Side-chain replacements in a nanobody modelled against quinol monooxygenase YgiN

The starting design is a nanobody (VHH) that sits against a helix, loop and strand of the quinol monooxygenase YgiN from Acidaminobacter. All structures and effects described here are model predictions, and none has been checked by experiment.

Target sequence: MIKVVSKNQVPTENIEAFKALAAKMVEETVKEDGCIDYALFEDESNPNVLVFVETWESKAHLEAHFQAPHFKLYVPQMGELRTDKELSILKTV

Starting nanobody: DVQLQESGGGLVQAGGSLRLSCAASGSISSFVGMGWWRQAPGKEREFVARIERSGIITLADSVKGRFTISIDSAENTLALQMNRLKPEDTAVYYCFAALDRKYWGQGTQVTVSS

The predicted pose of the binder on its target:
């Protein structure tokens, strides 16, 4: 099992567009083999912090996700809407 | 250990309906999501439907408008209502529950005759 936390700093004017792309990303990603959970969250105190929290069966499934057509379509567009991204790829202790 | 058991499969004429059920051994509210995949003979398995704990529903394009997914918390079951069935819907249908991994049922056969 692999956990992924992707924390994104998104300017206020871009929040709606980022959430719309993220919704499309979620819709396609939950159809992937090996996707256990994939959802966007908002920091409770800061609406400019949008966080993907993901669970994958294996690192190989996560690597296949990086090659998925929806990843290549939507992730660059979300990248243009954010000012920063912190990515953590985590295993169980 | 999570155990899942599908029921409600069978033979139906095209245009007909079936309702699949999936009983879970643990509380259904503990899963992050539940859903259905299917596999026709000689084909790769394909996604059918998923419902999130939040209530958000995702359907495959091939079943939108025909299939409905729901959870009955009182019965601790997941359901798939399949309407306007087509021969192309013929497959083994597998229930899944997502938690720390995906847990799978053994499958139920759905056969749609023309």
């Amino acid at each position: 099992m692999i956990k992924v936390v992707s924390k994104n700093q998104v300017p206020t004017e871009n929040i709606e567009a980022f959430k719309a792309l993220a919704a499309k990303m979620v819709e396609e990603t939950v159809k992937e083999d090996g996707c256990i959970d994939y959802a966007l969250f908002e920091d409770e105190s800061n609406p400019n912090v949008l966080v993907f929290v993901e669970t994958w069966e294996s690192k190989a499934h996560l690597e296949a996700h990086f090659q998925a057509p929806h990843f290549k379509l939507y992730v660059p567009q979300m990248g243009e809407l954010r000012t920063d991204k912190e990515l953590s790829i985590l295993k169980t202790v | 250990d999570v155990q899942l058991q599908e029921s409600g499969g069978g033979l139906v004429q095209a245009g007909g309906s079936l309702r699949l059920s999936c009983a879970a051994s643990g509380s259904i509210s503990s899963f992050v999501g539940m859903g259905w995949w299917r596999q026709a003979p000689g084909k790769e398995r394909e996604f059918v439907a998923r419902i999130e704990r939040s209530g958000i529903i995702t359907l495959a394009d091939s079943v939108k408008g025909r299939f409905t997914i729901s959870i009955d918390s009182a019965e601790n079951t997941l359901a798939l209502q399949m309407n306007r069935l087509k021969p192309e819907d013929t497959a083994v249908y597998y229930c899944f529950a997502a938690l720390d991994r995906k847990y799978w049922g053994q499958g139920t056969q759905v056969t749609v005759s023309s």

Residues are numbered sequentially along each chain, not by an antibody scheme. The target's helix presents Glu27, Val30 and Lys31, its loop runs from Glu32 to Cys35, and its strand carries Ile36 and Asp37. The nanobody meets this surface with all three CDRs and part of its framework: Trp37 lies against target Glu32 and Asp33, Phe47 rests on target Lys31, and Arg45 and Lys64 form salt bridges with target Asp33 and Glu27, respectively. Each round makes replacements in the nanobody's parent sequence, the best design up to that point.

Round 1 tests R50M+L59W+R101F. Arg50, in CDR2, rests on target Val30, hydrogen-bonds to the Ile36 backbone and forms a salt bridge with Asp37. Leu59 and Arg101 only graze target Lys31 and Ile36, respectively. Predicted affinity decreases sharply, and no reliable pose emerges. Methionine cannot reproduce arginine's polar bonds, a plausible cause, although the other replacements may contribute.

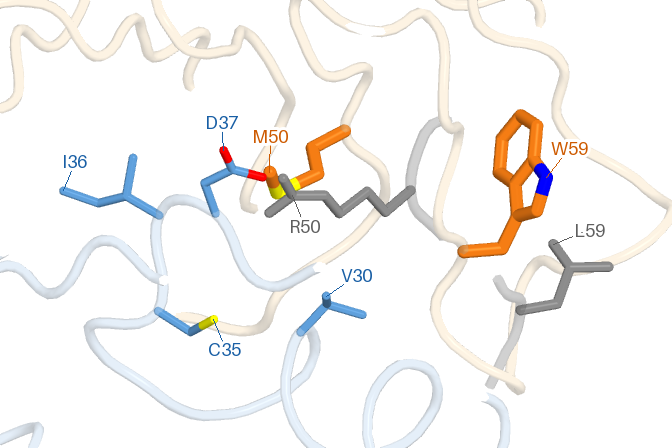
R50M and L59W near target Val30, Ile36 and Asp37, with old side chains in gray, new ones in orange and target residues in blue. The close-ups each come from a single predicted structure, whose polar contacts are dashed; the text goes by what most predictions agree on, which may be fewer bonds.

Round 2 combines T58K+L99F+D100N. Thr58, in CDR2, lies against target Glu27, Val30 and Lys31, while Leu99 and Asp100 of CDR3 brush Ile36, the latter also Met1. The set is predicted to be very harmful and leaves the binding mode uncertain. A long, positive lysine may fit poorly on the helix beside target Lys31.

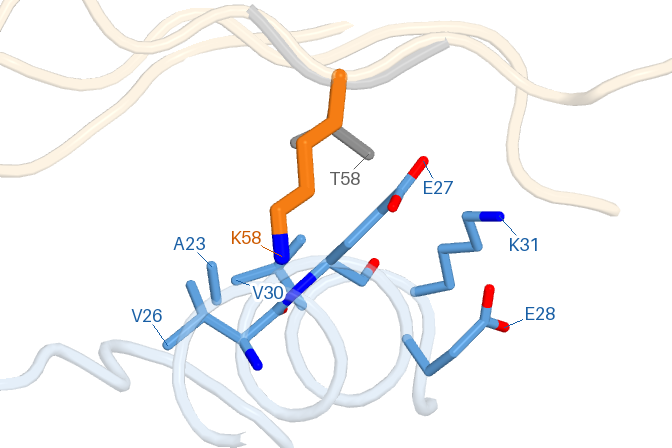
T58K laid onto the parent's pose, beside target Glu27, Val30 and Lys31.

Round 3 alters CDR3 with A98K+R101Y+K102R. Ala98 sits on target Ile36, Arg101 skims it, and Lys102 hydrogen-bonds to the target's Cys35 backbone. Predicted affinity falls steeply, with no dependable placement. Lysine may be too large and polar for the spot where alanine meets Ile36.

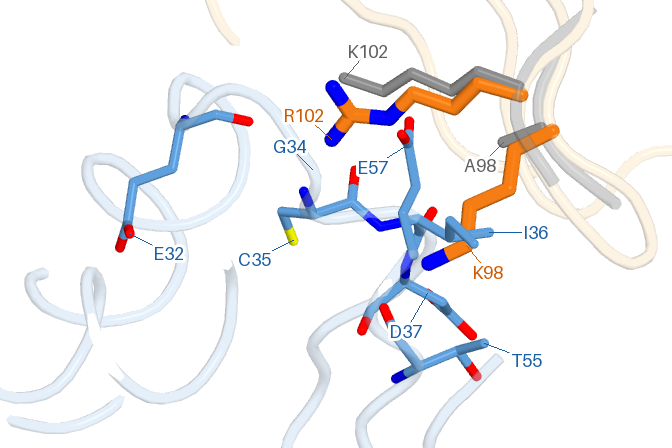
K102R and A98K laid onto the parent's pose, near target Cys35, Ile36 and Glu57.

In round 4, V32L+M34R+T58V changes Val32, which contacts target Asp37, Met34, which has no stable partner, and Thr58 on the target helix. A large decrease in affinity is predicted, and the pose is unresolved. Lost contacts do not readily explain this, though position 34 usually points into a nanobody's core, where arginine could be disruptive.

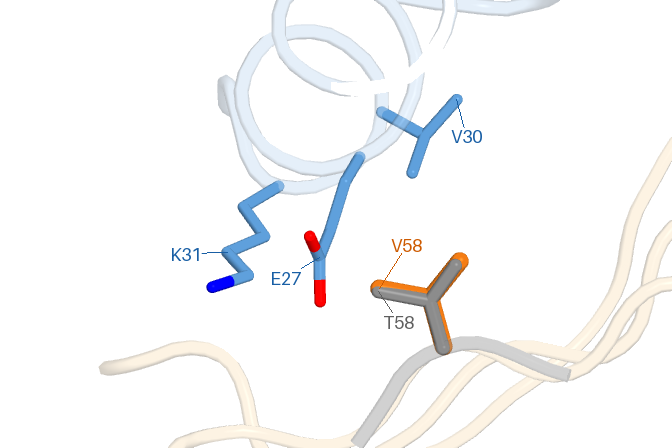
T58V beside target Glu27, Val30 and Lys31.

Round 5 applies R50Y+R101H, replacing the arginine that spans target Val30, Ile36 and Asp37 and the one at the edge of Ile36. The pair is predicted to be strongly harmful, and the model cannot settle on a complex. Tyrosine offers bulk but no positive charge for Asp37.

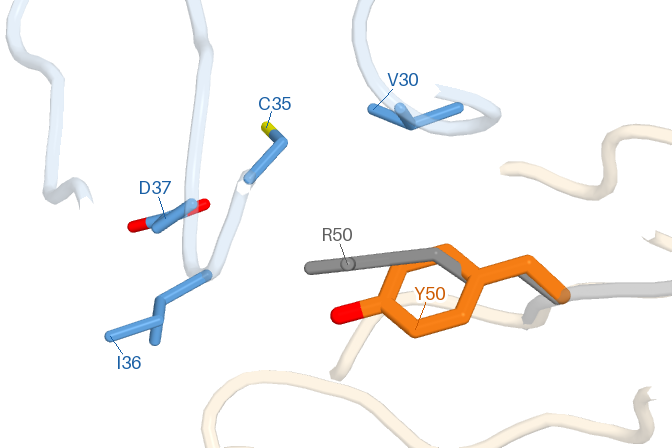
R50Y laid onto the parent's pose, facing target Val30, Ile36 and Asp37.

Round 6 changes the same arginines, with their contacts to target Val30, Ile36 and Asp37, through R50S+R101K. Predicted affinity decreases. The nanobody adopts a different pose, in which Ser50 grazes target Leu21, Tyr74 and Gln77 and Lys101 has no lasting contact. The shift suggests that Arg50 helps hold the original orientation.

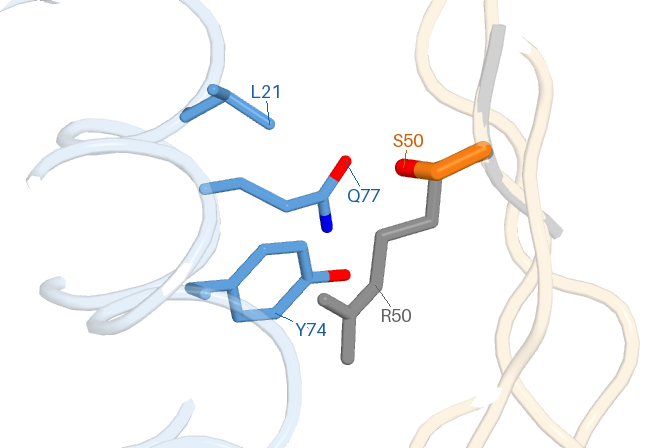
R50S near target Leu21, Tyr74 and Gln77, with the parent laid onto the new pose.

Round 7, R50D+L99Q+D100T, alters Arg50, the partner of target Asp37, and two light contacts with Ile36. The predicted loss of affinity is large, and no pose is well supported. In the parent's orientation, Asp50 would probably repel target Asp37.

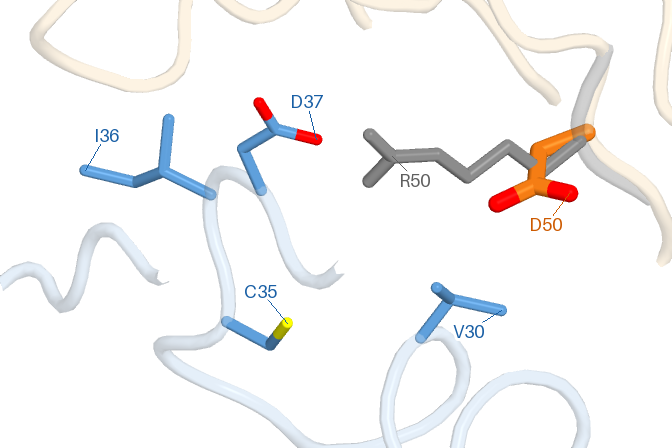
R50D laid onto the parent's pose, opposite target Val30, Ile36 and Asp37.

Round 8 introduces R50N+E52D+D100A. Arg50 pairs with target Asp37, Glu52 holds a like charge near that residue, and Asp100 skirts target Met1 and Ile36. Predicted affinity drops far below the parent's, without a credible pose. The variant removes a positive charge near Asp37 while keeping a negative one, a likely mismatch.

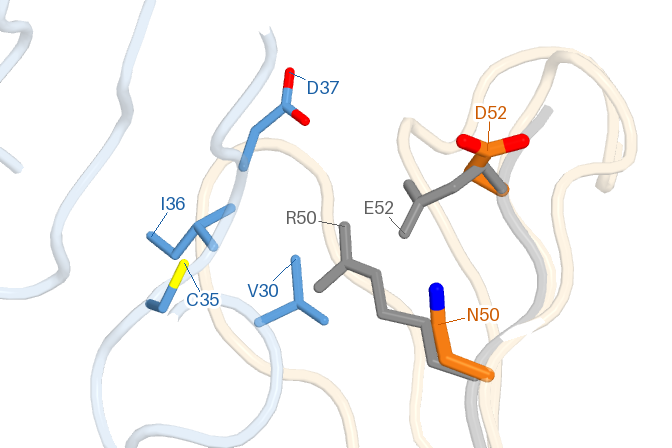
R50N and E52D laid onto the parent's pose, around target Ile36 and Asp37.

Round 9 pairs R50Y+D100G, at the salt bridge to target Asp37 and the faint contact with Met1 and Ile36. This is predicted to be highly harmful, and the docking is indeterminate. Loss of Arg50 is the common thread with round 5, although it is never tested alone.

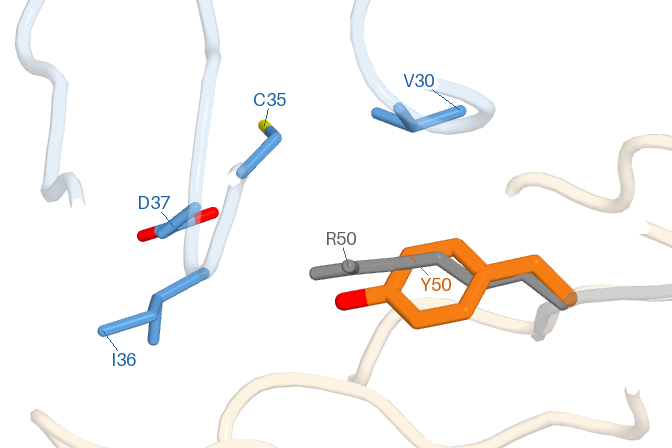
R50Y laid onto the parent's pose, next to target Val30, Cys35, Ile36 and Asp37.

Round 10 makes E52I+T58E+L59D in CDR2. Glu52 lies near target Asp37, Thr58 covers the helix, and Leu59 just reaches Lys31. Predicted affinity decreases greatly, and no convincing complex forms. New carboxylates near target Glu27 may outweigh any relief from removing Glu52.

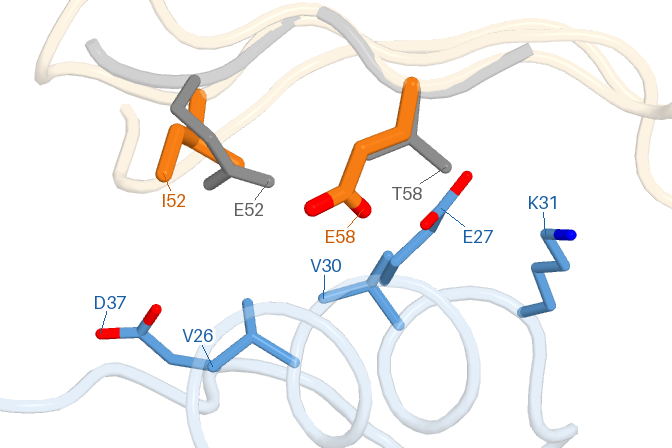
T58E and E52I laid onto the parent's pose, near target Glu27, Lys31 and Asp37.

Round 11 tests I28V+T58V+K102R. Ile28 has no consistent contact, Thr58 meets the target helix, and Lys102 binds the target's Cys35 backbone. Predicted affinity increases, and this becomes the parent sequence. Val28 stays clear of the target, and Val58, similar in shape to threonine, keeps the helix contacts. Arg102 lies on target Ile36 and forms salt bridges with Asp33 and Glu57, while Lys64 loses its bridge to target Glu27. The new charge pairing may explain the gain. Because K102R and T58V also appear in rounds 3 and 4, the losses there more likely reflect their companions.

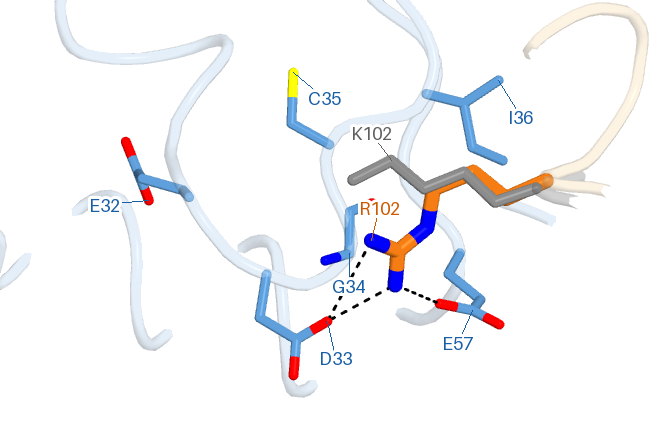
K102R among target Asp33, Cys35, Ile36 and Glu57.

Round 12, E52Q+R102G, replaces the glutamate near target Asp37 and the arginine that bridges Asp33 and Glu57. The combination is predicted to be very harmful, and the nanobody's position becomes uncertain. Glycine gives up those salt bridges, apparently without compensation in this sequence.

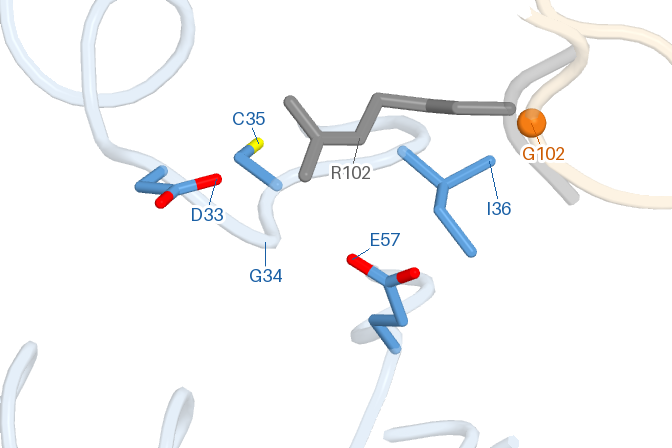
R102G laid onto the parent's pose, by target Asp33, Ile36 and Glu57.

Round 13 uses E52Q+S54G, changing Glu52 beside target Asp37 and Ser54, which makes no regular contact. The pair is predicted to be helpful and is carried forward. Gln52 lightly touches target Val30, Asp37 and Tyr38, Gly54 remains free, and the nanobody's Arg53 gains a salt bridge with Asp37. Removing the like charge probably helps, though glycine may also let the loop adjust. This points to R102G as the liability in round 12.

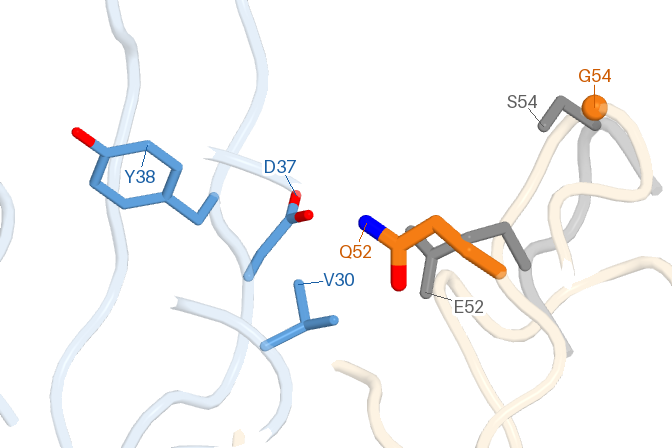
E52Q and S54G near target Val30, Asp37 and Tyr38.

In round 14, Q52Y+V58I+R102Y alters Gln52 at the edge of target Asp37, Val58 on the helix, and Arg102 between Asp33 and Glu57. Predicted affinity decreases markedly, and no trustworthy pose remains. Tyrosine cannot form the salt bridges, and added bulk in CDR2 may crowd the interface.

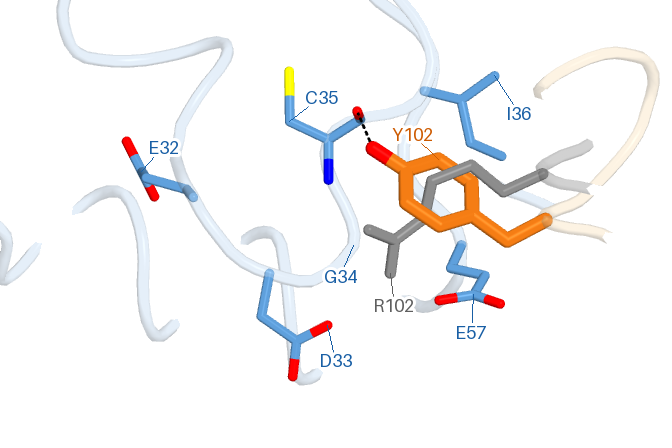
R102Y beside target Asp33, Ile36 and Glu57.

Round 15 introduces R53F+V58S+R102S. Arg53 pairs with target Asp37, Val58 contacts Glu27, Val30 and Lys31, and Arg102 pairs with Asp33 and Glu57. A large loss of affinity is predicted. Phe53 finds no stable partner, and Ser102 merely brushes target Ile36 and Glu57. Ser58 hydrogen-bonds to the target's Glu27 backbone but loses Val30. The nanobody's Ile56 now meets target Val26 and Glu27, and its Leu59 makes a backbone hydrogen bond with target Lys31. These additions seem not to offset losing both arginines.

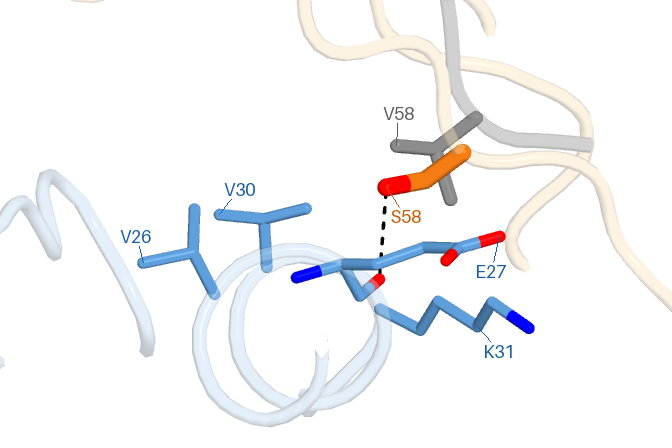
V58S against target Val26, Glu27, Val30 and Lys31.

Round 16 tests D100L+R102Q. Asp100 grazes target Met1, Ile36 and Thr55, and Arg102 bridges Asp33 and Glu57. The pair is predicted to be severely harmful, with no well-defined pose. Positive charge is again removed from an acidic patch with nothing to replace it, although Leu100 may share the blame.

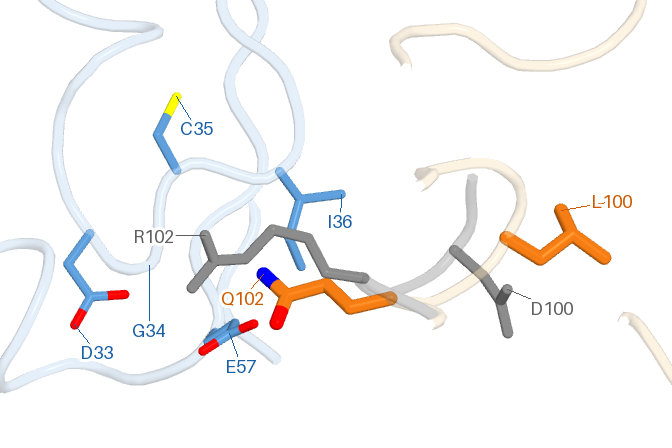
R102Q and D100L laid onto the parent's pose, near target Asp33, Ile36 and Glu57.

Round 17 combines V32R+R53Y+R102G. Val32 lies against target Asp37, Arg53 pairs with it, and Arg102 engages Asp33, Ile36 and Glu57. Predicted affinity increases, and the replacements are kept. Arg32 retains the contact with target Asp37 and adds a salt bridge, whereas Tyr53 has no persistent contact and Gly102 only skims Ile36. Elsewhere in the nanobody, Arg45 picks up target Glu57, Arg50 re-forms its bridge to Asp37, and Phe96 settles on Ile36. Other residues thus appear to take over the roles of Arg53 and Arg102, which may be why glycine is tolerated here but not in round 12.

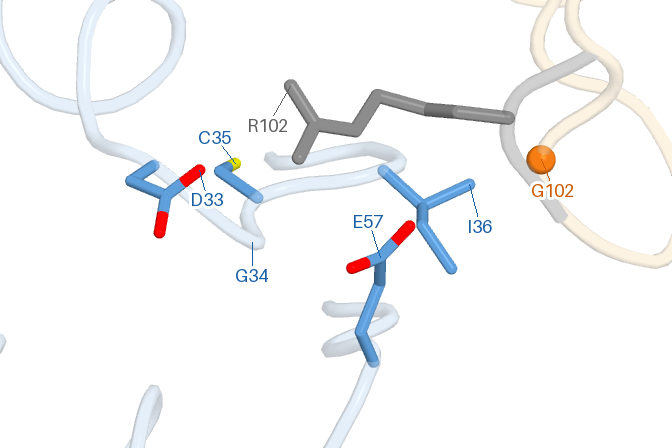
R102G near target Asp33, Ile36 and Glu57.

The round 17 design is the best overall, with a confidently modelled interface and much higher predicted affinity than the start. It carries I28V+V32R+E52Q+R53Y+S54G+T58V+K102G, and its Gln52 now hydrogen-bonds to target Asp37 and the Tyr38 backbone.

Final nanobody: DVQLQESGGGLVQAGGSLRLSCAASGSVSSFRGMGWWRQAPGKEREFVARIQYGGIIVLADSVKGRFTISIDSAENTLALQMNRLKPEDTAVYYCFAALDRGYWGQGTQVTVSS

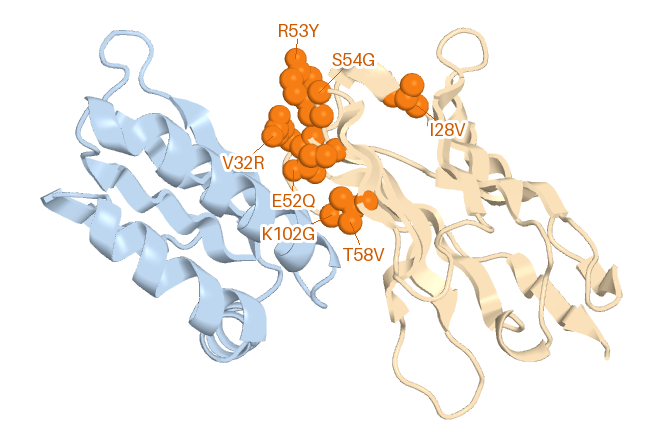
The final complex, with the target in pale blue, the nanobody in pale orange and side chains that differ from the start as orange spheres.

For this target, the predictions favor positive and neutral polar partners for its acidic residues. Target Asp37 is served by the nanobody's Arg50 and Arg32, with a neutral Gln52 alongside, and target Asp33 and Glu57 by Arg45. The helix suits a compact, branched residue such as valine at nanobody position 58, supported by framework Trp37 and Phe47, while target Ile36 takes nonpolar contact from Ala98 and Phe96. The predictions disfavor replacing Arg50, placing acidic residues near target Asp37, putting charged or larger side chains at position 58, and removing Arg102 unless another residue covers its partners. Since every round changes several residues, these preferences are inferred from combinations.